# A helical minibinder against a Rhodococcus COQ10 START domain

The binder covers a largely hydrophobic surface on the Coenzyme Q-binding protein COQ10 START domain-containing protein of Rhodococcus rhodnii. Helical residues form one side of this patch, which turns charged at one end, and strands and loops form the other. The 74-residue binder meets it with helices 1 and 3. All structures and binding effects described here come from computation, not experiment.

Target sequence: MIWIRHSGVTAVPAPLAFEYVSDHWYVPDWMFGLSRFDPVGDVERGLGAKYAASLKLGPKVFEATVRTTEWTENELFVLETVDGFAHSSRWHFEAVSPDETRLNVEFGYGLPGGLAGKALGKLVEPMVGEAVRRTESELRTKLEARYYAD

Starting binder: MSESDDDKDSIKERLKEQLRRLIAWLKEKAGDDKRAQEAVEKFEEKADEVEDYDEYLEVLAHVLYFALYVLENN

Folding the sequences together gives this model.
């Protein structure tokens, strides 16, 4: 699996940032390419929660079910694919001050096709990095707009 | 923002170059597949026309789809 790391600071307290980012309802609003992120089963939030995700690339929709495999309230959650396209992401919330949060994101992906898929995955690493940066920027914009709204 | 024009041009050229590298890879892997080669020519045009990040991501998504298609059919 290929990993992209990105860090950014948002002018929002860590509990509010964590609440927004980890809420499945909002994920399609800021996650690049994601058209669906719906809970599956009885647990809709926190450790063990599963979500059906749909990722659109051009005319094709790729499906996955992801599960929350780590959860520390207001600090950390980790998502990992249990079925479908290979993905793992770690979302770490570090309070820099009472009104400022550093969001540290580790985004992992794997492509099918053995050695050729691995080669393509490495080739697109900078491009996936751009998508992660865009996603974090969009997230920060929406989060700050939400927190500082009249 | 006094420095943004130079930064925007540098970022734009970096994004275009990234797309060109992926498209060149696709062209190589597509071989004699006429459907894929016709897509490559169109992607080359679209990549040169990229003006901002949203256009970059849209072109990237389509090129990546074809790259995955080629991997599945080769």
């Amino acid at each position: 699996m290929i990993w992209i790391r990105h860090s950014g600071v948002t002018a929002v307290p860590a509990p509010l940032a964590f609440e927004y980012v980890s809420d499945h309802w909002y994920v399609p609003d800021w996650m690049f390419g994601l058209s669906r992120f719906d809970p599956v089963g009885d647990v809709e939030r926190g450790l063990g929660a599963k979500y059906a995700a749909s990722l659109k690339l051009g005319p094709k929709v790729f499906e996955a079910t992801v599960r929350t495999t780590e959860w520390t309230e207001n600090e950390l959650f980790v998502l990992e694919t249990v079925d479908g396209f290979a993905h793992s992401s770690r979302w770490h919330f570090e309070a820099v001050s009472p009104d400022e949060t550093r969001l540290n994101v580790e985004f992992g992906y794997g492509l099918p096709g053995g050695l050729a898929g691995k080669a393509l995955g490495k080739l697109v690493e900078p491009m996936v990095g751009e998508a992660v940066r865009r996603t974090e920027s969009e997230l920060r914009t929406k989060l700050e707009a939400r927190y500082y709204a009249d | 923002m006094s420095e943004s024009d130079d930064d925007k041009d540098s970022i734009k050229e970096r994004l275009k170059e990234q797309l060109r590298r992926l498209i060149a890879w696709l062209k190589e892997k597509a071989g004699d597949d006429k459907r894929a080669q016709e897509a490559v020519e169109k992607f080359e045009e679209k990549a040169d026309e990229v003006e901002d990040y949203d256009e970059y991501l849209e072109v990237l998504a389509h090129v990546l789809y074809f790259a995955l298609y080629v991997l599945e059919n080769n």

Each candidate is made from, and compared with, the best design so far, called the template. All changes are in the binder.

## The centre of the interface

A61M, in helix 3, is predicted to impair binding. The original alanine rests against target L57, whereas the methionine candidate has no reliable pose. The longer side chain may be hard to accommodate here, and A61 stays.

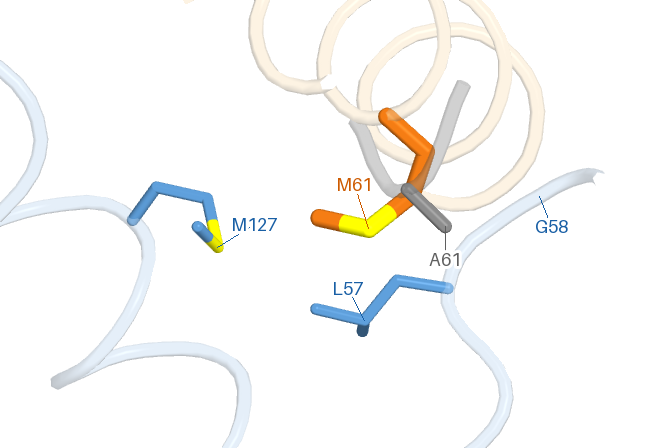
A61M beside target L57, G58 and M127, with the old side chain gray, the new one orange and target residues blue. Throughout, dashed lines are the polar contacts of just the one model drawn; only those that persist from model to model count as bonds in the text.

With Q18L+A61V, predicted binding is weaker. In the template, Q18 of helix 1 lies against target P126 and M127, and A61 against target L57. Both replacements are more hydrophobic, but the candidate cannot be placed with confidence, so contacts cannot show which is responsible.

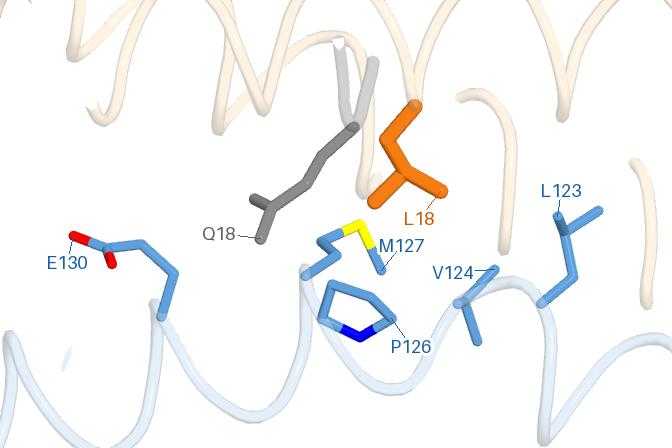
Q18L near target P126, M127 and E130.

L57Y+A61G outperforms the template in silico. Binder L57 contacted target F32, A131 and R134. The tyrosine keeps F32 and A131, reaches target L57 and E130, and hydrogen-bonds to the backbone of M127 and A131. G61 only grazes target residues 57–60. Binder L64 and L68 gain target L120 and K60, respectively, while binder H62 leaves target G58. The ring may fill space better while glycine allows a closer approach, but their contributions are not separated. Both changes enter the template.

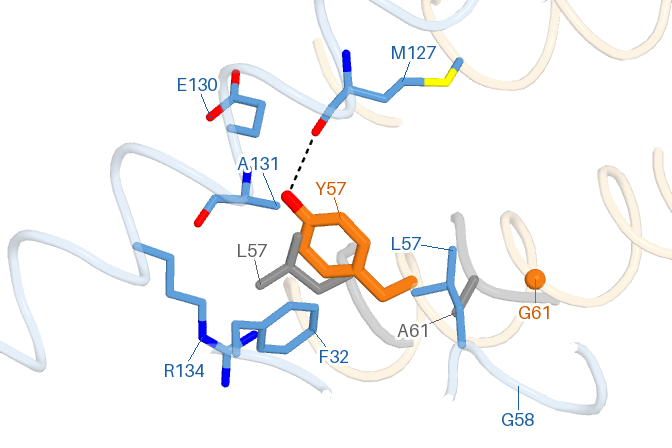
L57Y and A61G among target F32, L57, M127 and A131.

L64G is predicted to destabilize the complex severely. The helix 3 leucine packed against target L120, and glycine makes no lasting contact. Binder Y65 also loses target P59, and binder L68 loses target K60. The change probably leaves a hydrophobic gap and may loosen the helix, so L64 is retained.

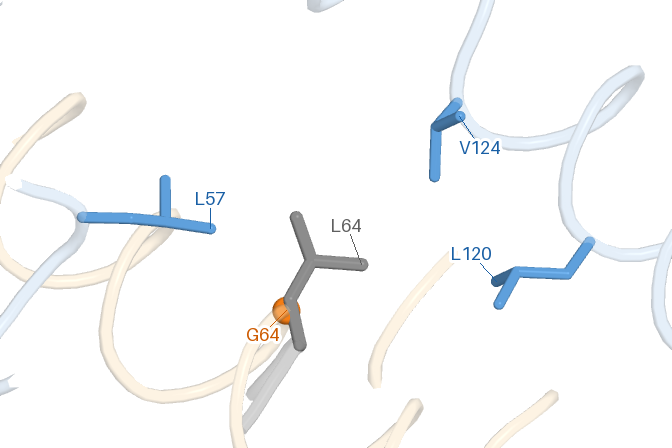
L64G facing target L57, L120 and V124.

Q18V+G61L is predicted to be tolerated, with no clear gain. Q18 touched target M127, and valine adds V124 and P126. L61 packs against target F32 and L57, where glycine made little contact. The pose shifts: binder L15 and R21 find new partners on the target helix, but binder R14 loses its salt bridge to E130 and binder L22 leaves M127. Gains and losses may cancel, and the template is unchanged. Position 61 can thus hold a larger residue, at least in this rearranged setting.

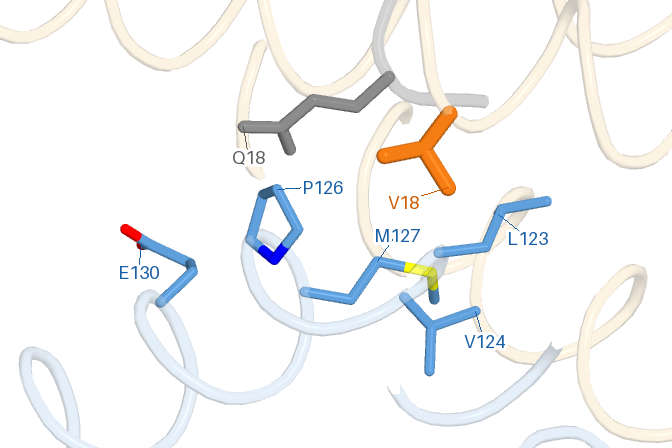
Q18V alongside target V124, P126 and M127.

Y56A is predicted to improve binding greatly. The helix 3 tyrosine lay on target M127, which alanine hardly reaches. Binder L15 and L19 now meet M127 as L22 leaves it, and binder Y53 gains target F32 while losing a hydrogen bond to E130. Binder R14 is also no longer close to the like charge of target R133. The bulky ring may have kept helix 1 from settling around the methionine. Y56A is carried forward.

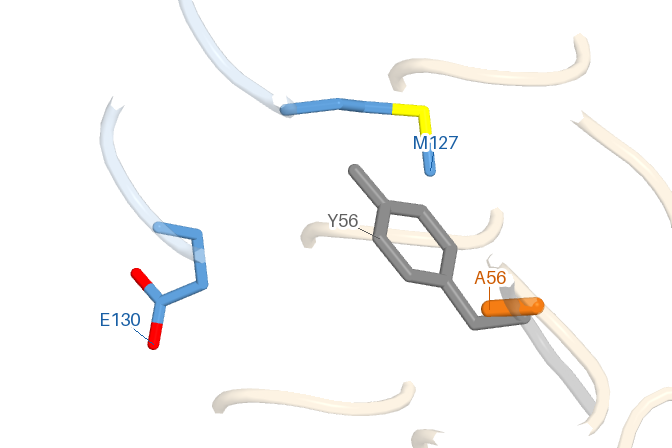
Y56A next to target M127 and E130.

## Along helix 3 and its flanks

Y53V+Y65H leaves predicted binding about the same. Y53 contacted target F32, E130 and R134 and hydrogen-bonded to the backbone of E130 and A131; valine keeps only R134. H65 lies against target P59 and K60, as the tyrosine did. The extensive contacts of Y53 appear dispensable, although the histidine could mask a cost. Neither change is adopted.

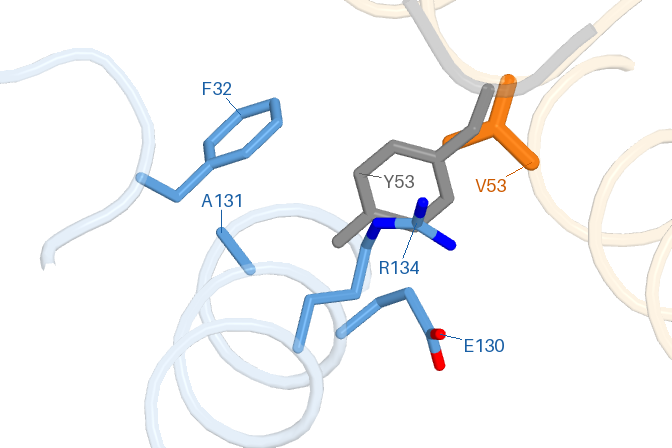
Y53V near target F32, E130, A131 and R134.

Y57F performs on a par with the template in silico. Phenylalanine preserves the packing against target F32, M127 and A131 and adds target L57, but has no hydroxyl for the backbone hydrogen bonds. Binder R14 also moves near target R133. The ring seems to matter more than its polar tip, and Y57 remains.

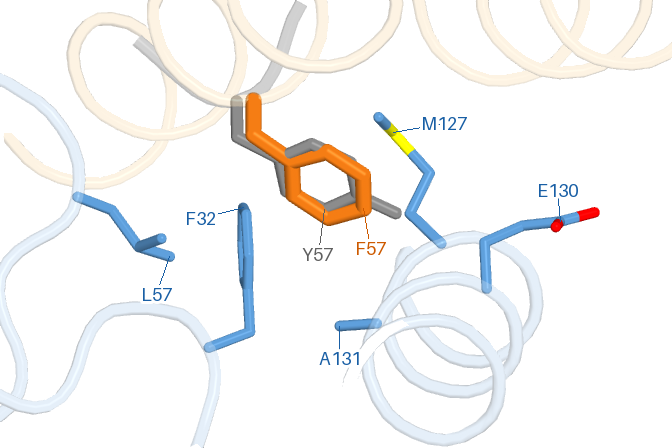
Y57F among target F32, L57, M127 and A131.

Q18D+G61W is predicted to be highly damaging. Q18 had rested on target P126 and M127, and G61 had skimmed target L57, P59 and K60. No dependable pose emerges for the candidate. A charge beside nonpolar residues, or a large indole against the target strand, could each explain the result, and the pair is discarded.

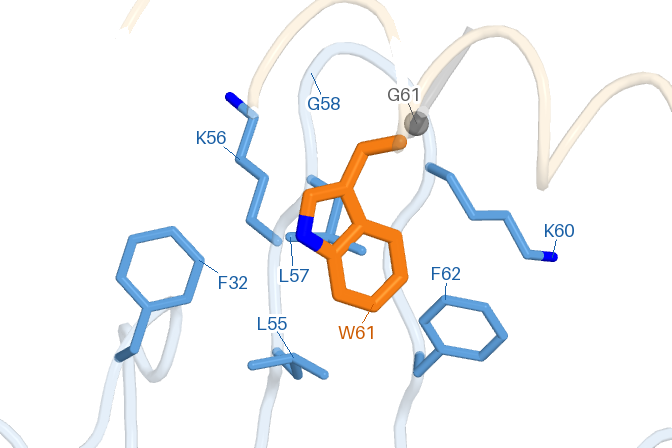
G61W laid onto the template's pose, near target F32, L57, G58 and K60.

M1S+L71I has no clear effect on predicted binding. Neither residue at the binder's N terminus holds a contact. Near the end of helix 3, L71 touched target A116, and isoleucine adds G113 and L120, while binder R14 approaches target R133. Either aliphatic side chain appears to suit this edge, and the template stands.

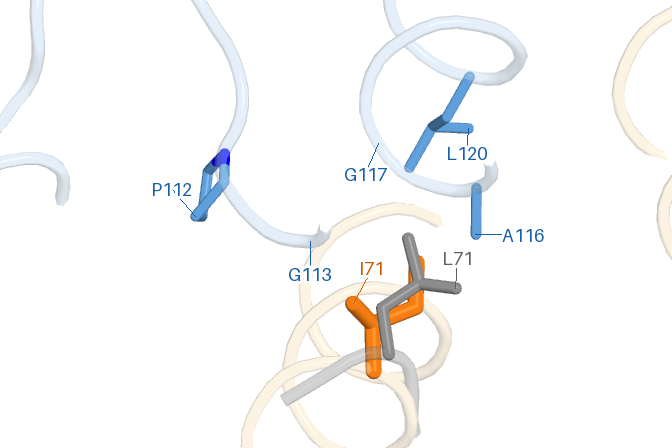
L71I beside target G113, A116 and L120.

## The target's G58–P59 loop

H62T underperforms the template in silico. The helix 3 histidine packed against target P59, while threonine only brushes P59 and K60. Binder E58 gains a contact with target G58, apparently too little to compensate. A flat ring probably covers the proline better than a short, branched side chain does, and H62 is kept.

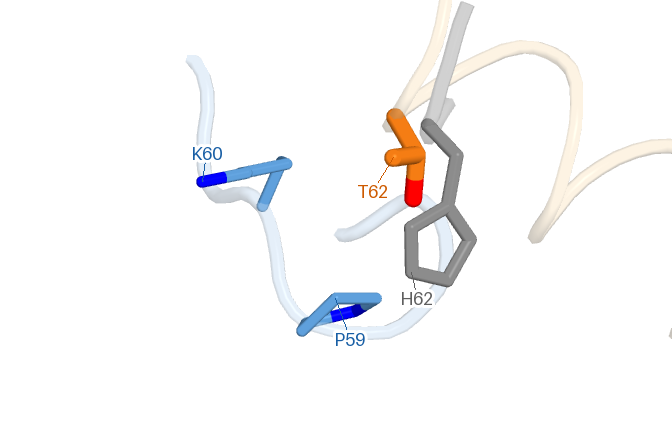
H62T opposite target P59 and K60.

Predicted binding is weaker with E58D. The glutamate, also in helix 3, scarcely touched target G58 and P59, whereas aspartate packs against G58 and hydrogen-bonds to its backbone. Binder L60, H62 and A67 gain contacts too. These additions do not explain the outcome; the lower helix propensity of aspartate is one possibility. E58 stays.

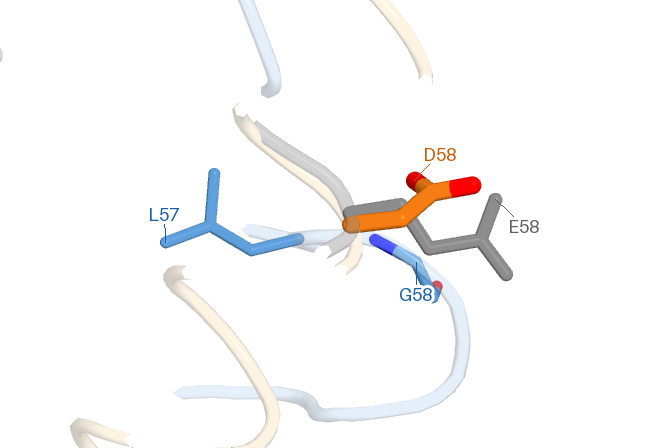
E58D near target L57 and G58.

## The helix 1 side and the N terminus

L22F+A67S is predicted to impair binding sharply. L22 of helix 1 sat against target L123 and V124, and phenylalanine keeps L123 but trades V124 for A119 and L120. In helix 3, serine loses the faint contact of A67 with target L120. Binder E58 and L60 pick up target G58 and L57, respectively. An ill-fitting ring or a hydroxyl in nonpolar surroundings could be the cause, and neither change is kept.

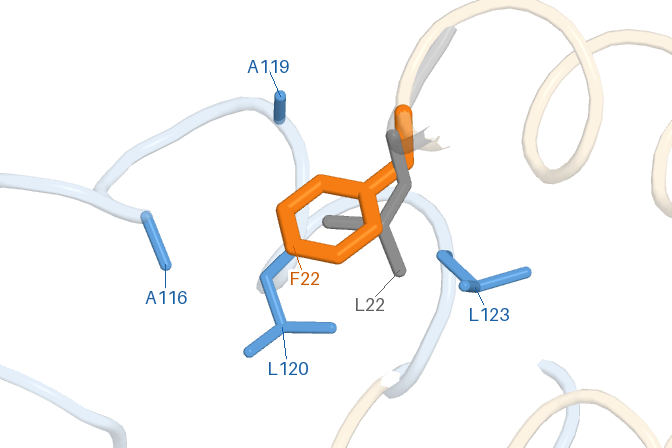
L22F near target A119, L120 and L123, with the old binder laid onto the new pose.

M1S alone is predicted to be neutral. Like methionine, serine forms no persistent contact with the target, as might be expected of a loose terminus. The template keeps M1.

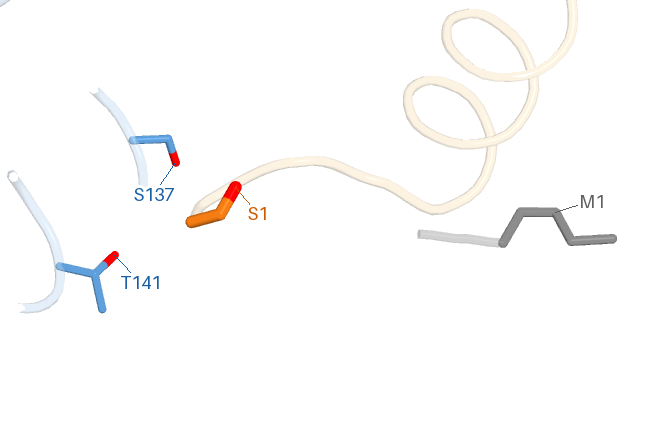
M1S with target S137 and T141, the old binder laid onto the new pose.

I11V makes little difference in silico. The helix 1 isoleucine packed against target E130, which the shorter valine only just reaches. This peripheral contact seems to contribute little, and I11 is retained.

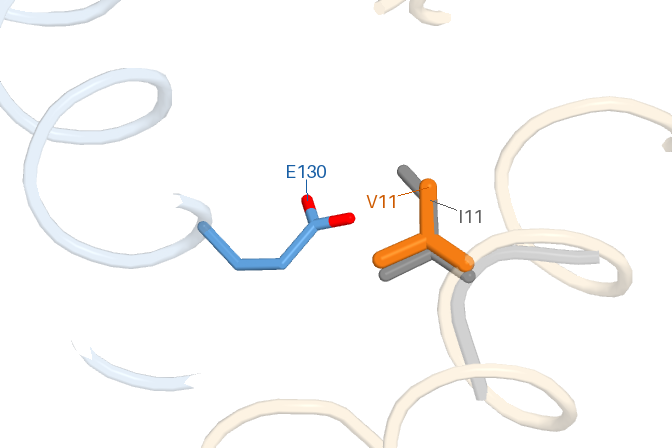
I11V beside target E130.

R14K is predicted to be tolerated, without advantage. Lysine preserves the salt bridge from helix 1 to target E130, although binder Y53 loses its hydrogen bond to the A131 backbone. Either positive side chain appears adequate, and R14 remains.

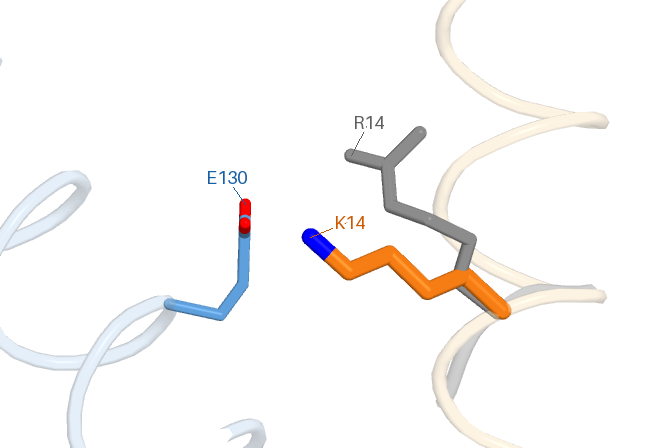
R14K facing target E130.

## The interface as a whole

The best design carries Y56A+L57Y+A61G. Its predicted binding is far stronger than that of the starting binder, and its interface is modelled with confidence.

Final binder: MSESDDDKDSIKERLKEQLRRLIAWLKEKAGDDKRAQEAVEKFEEKADEVEDYDEAYEVLGHVLYFALYVLENN

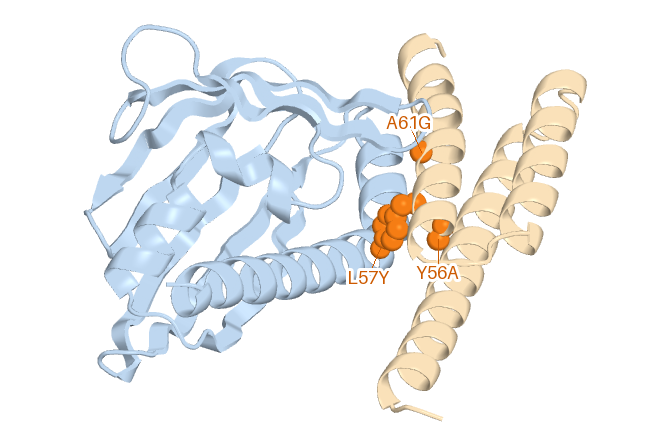
The final complex, with the target pale blue, the binder pale orange and side chains that differ from the start as orange spheres.

The predictions favor close hydrophobic packing around target M127 and L120. Binder L15, Q18, L19 and L60 surround M127, apparently helped by a small residue at position 56. Position 64 calls for a substantial nonpolar side chain, with leucine covering target F62 and L120. Binder L22, W25, L68 and L71 extend this hydrophobic face, although W25 and L68 are untested.

At binder position 57, either tyrosine or phenylalanine fits between target F32, M127 and A131, with tyrosine's gain seen alongside glycine at 61. Histidine is preferred to threonine at 62, against target P59, and glutamate to aspartate at 58. At the charged end, arginine or lysine at 14 pairs with target E130, and the untested binder D54 pairs with target R134.

The predictions argue against tyrosine at 56, glycine at 64 and the combination L22F+A67S. Enlarging position 61 brings no predicted benefit in any candidate, and only leucine, together with Q18V and a shifted pose, is tolerated. Extra contacts and hydrogen bonds are an unreliable guide on this surface, where the fit of the two helices appears to matter more.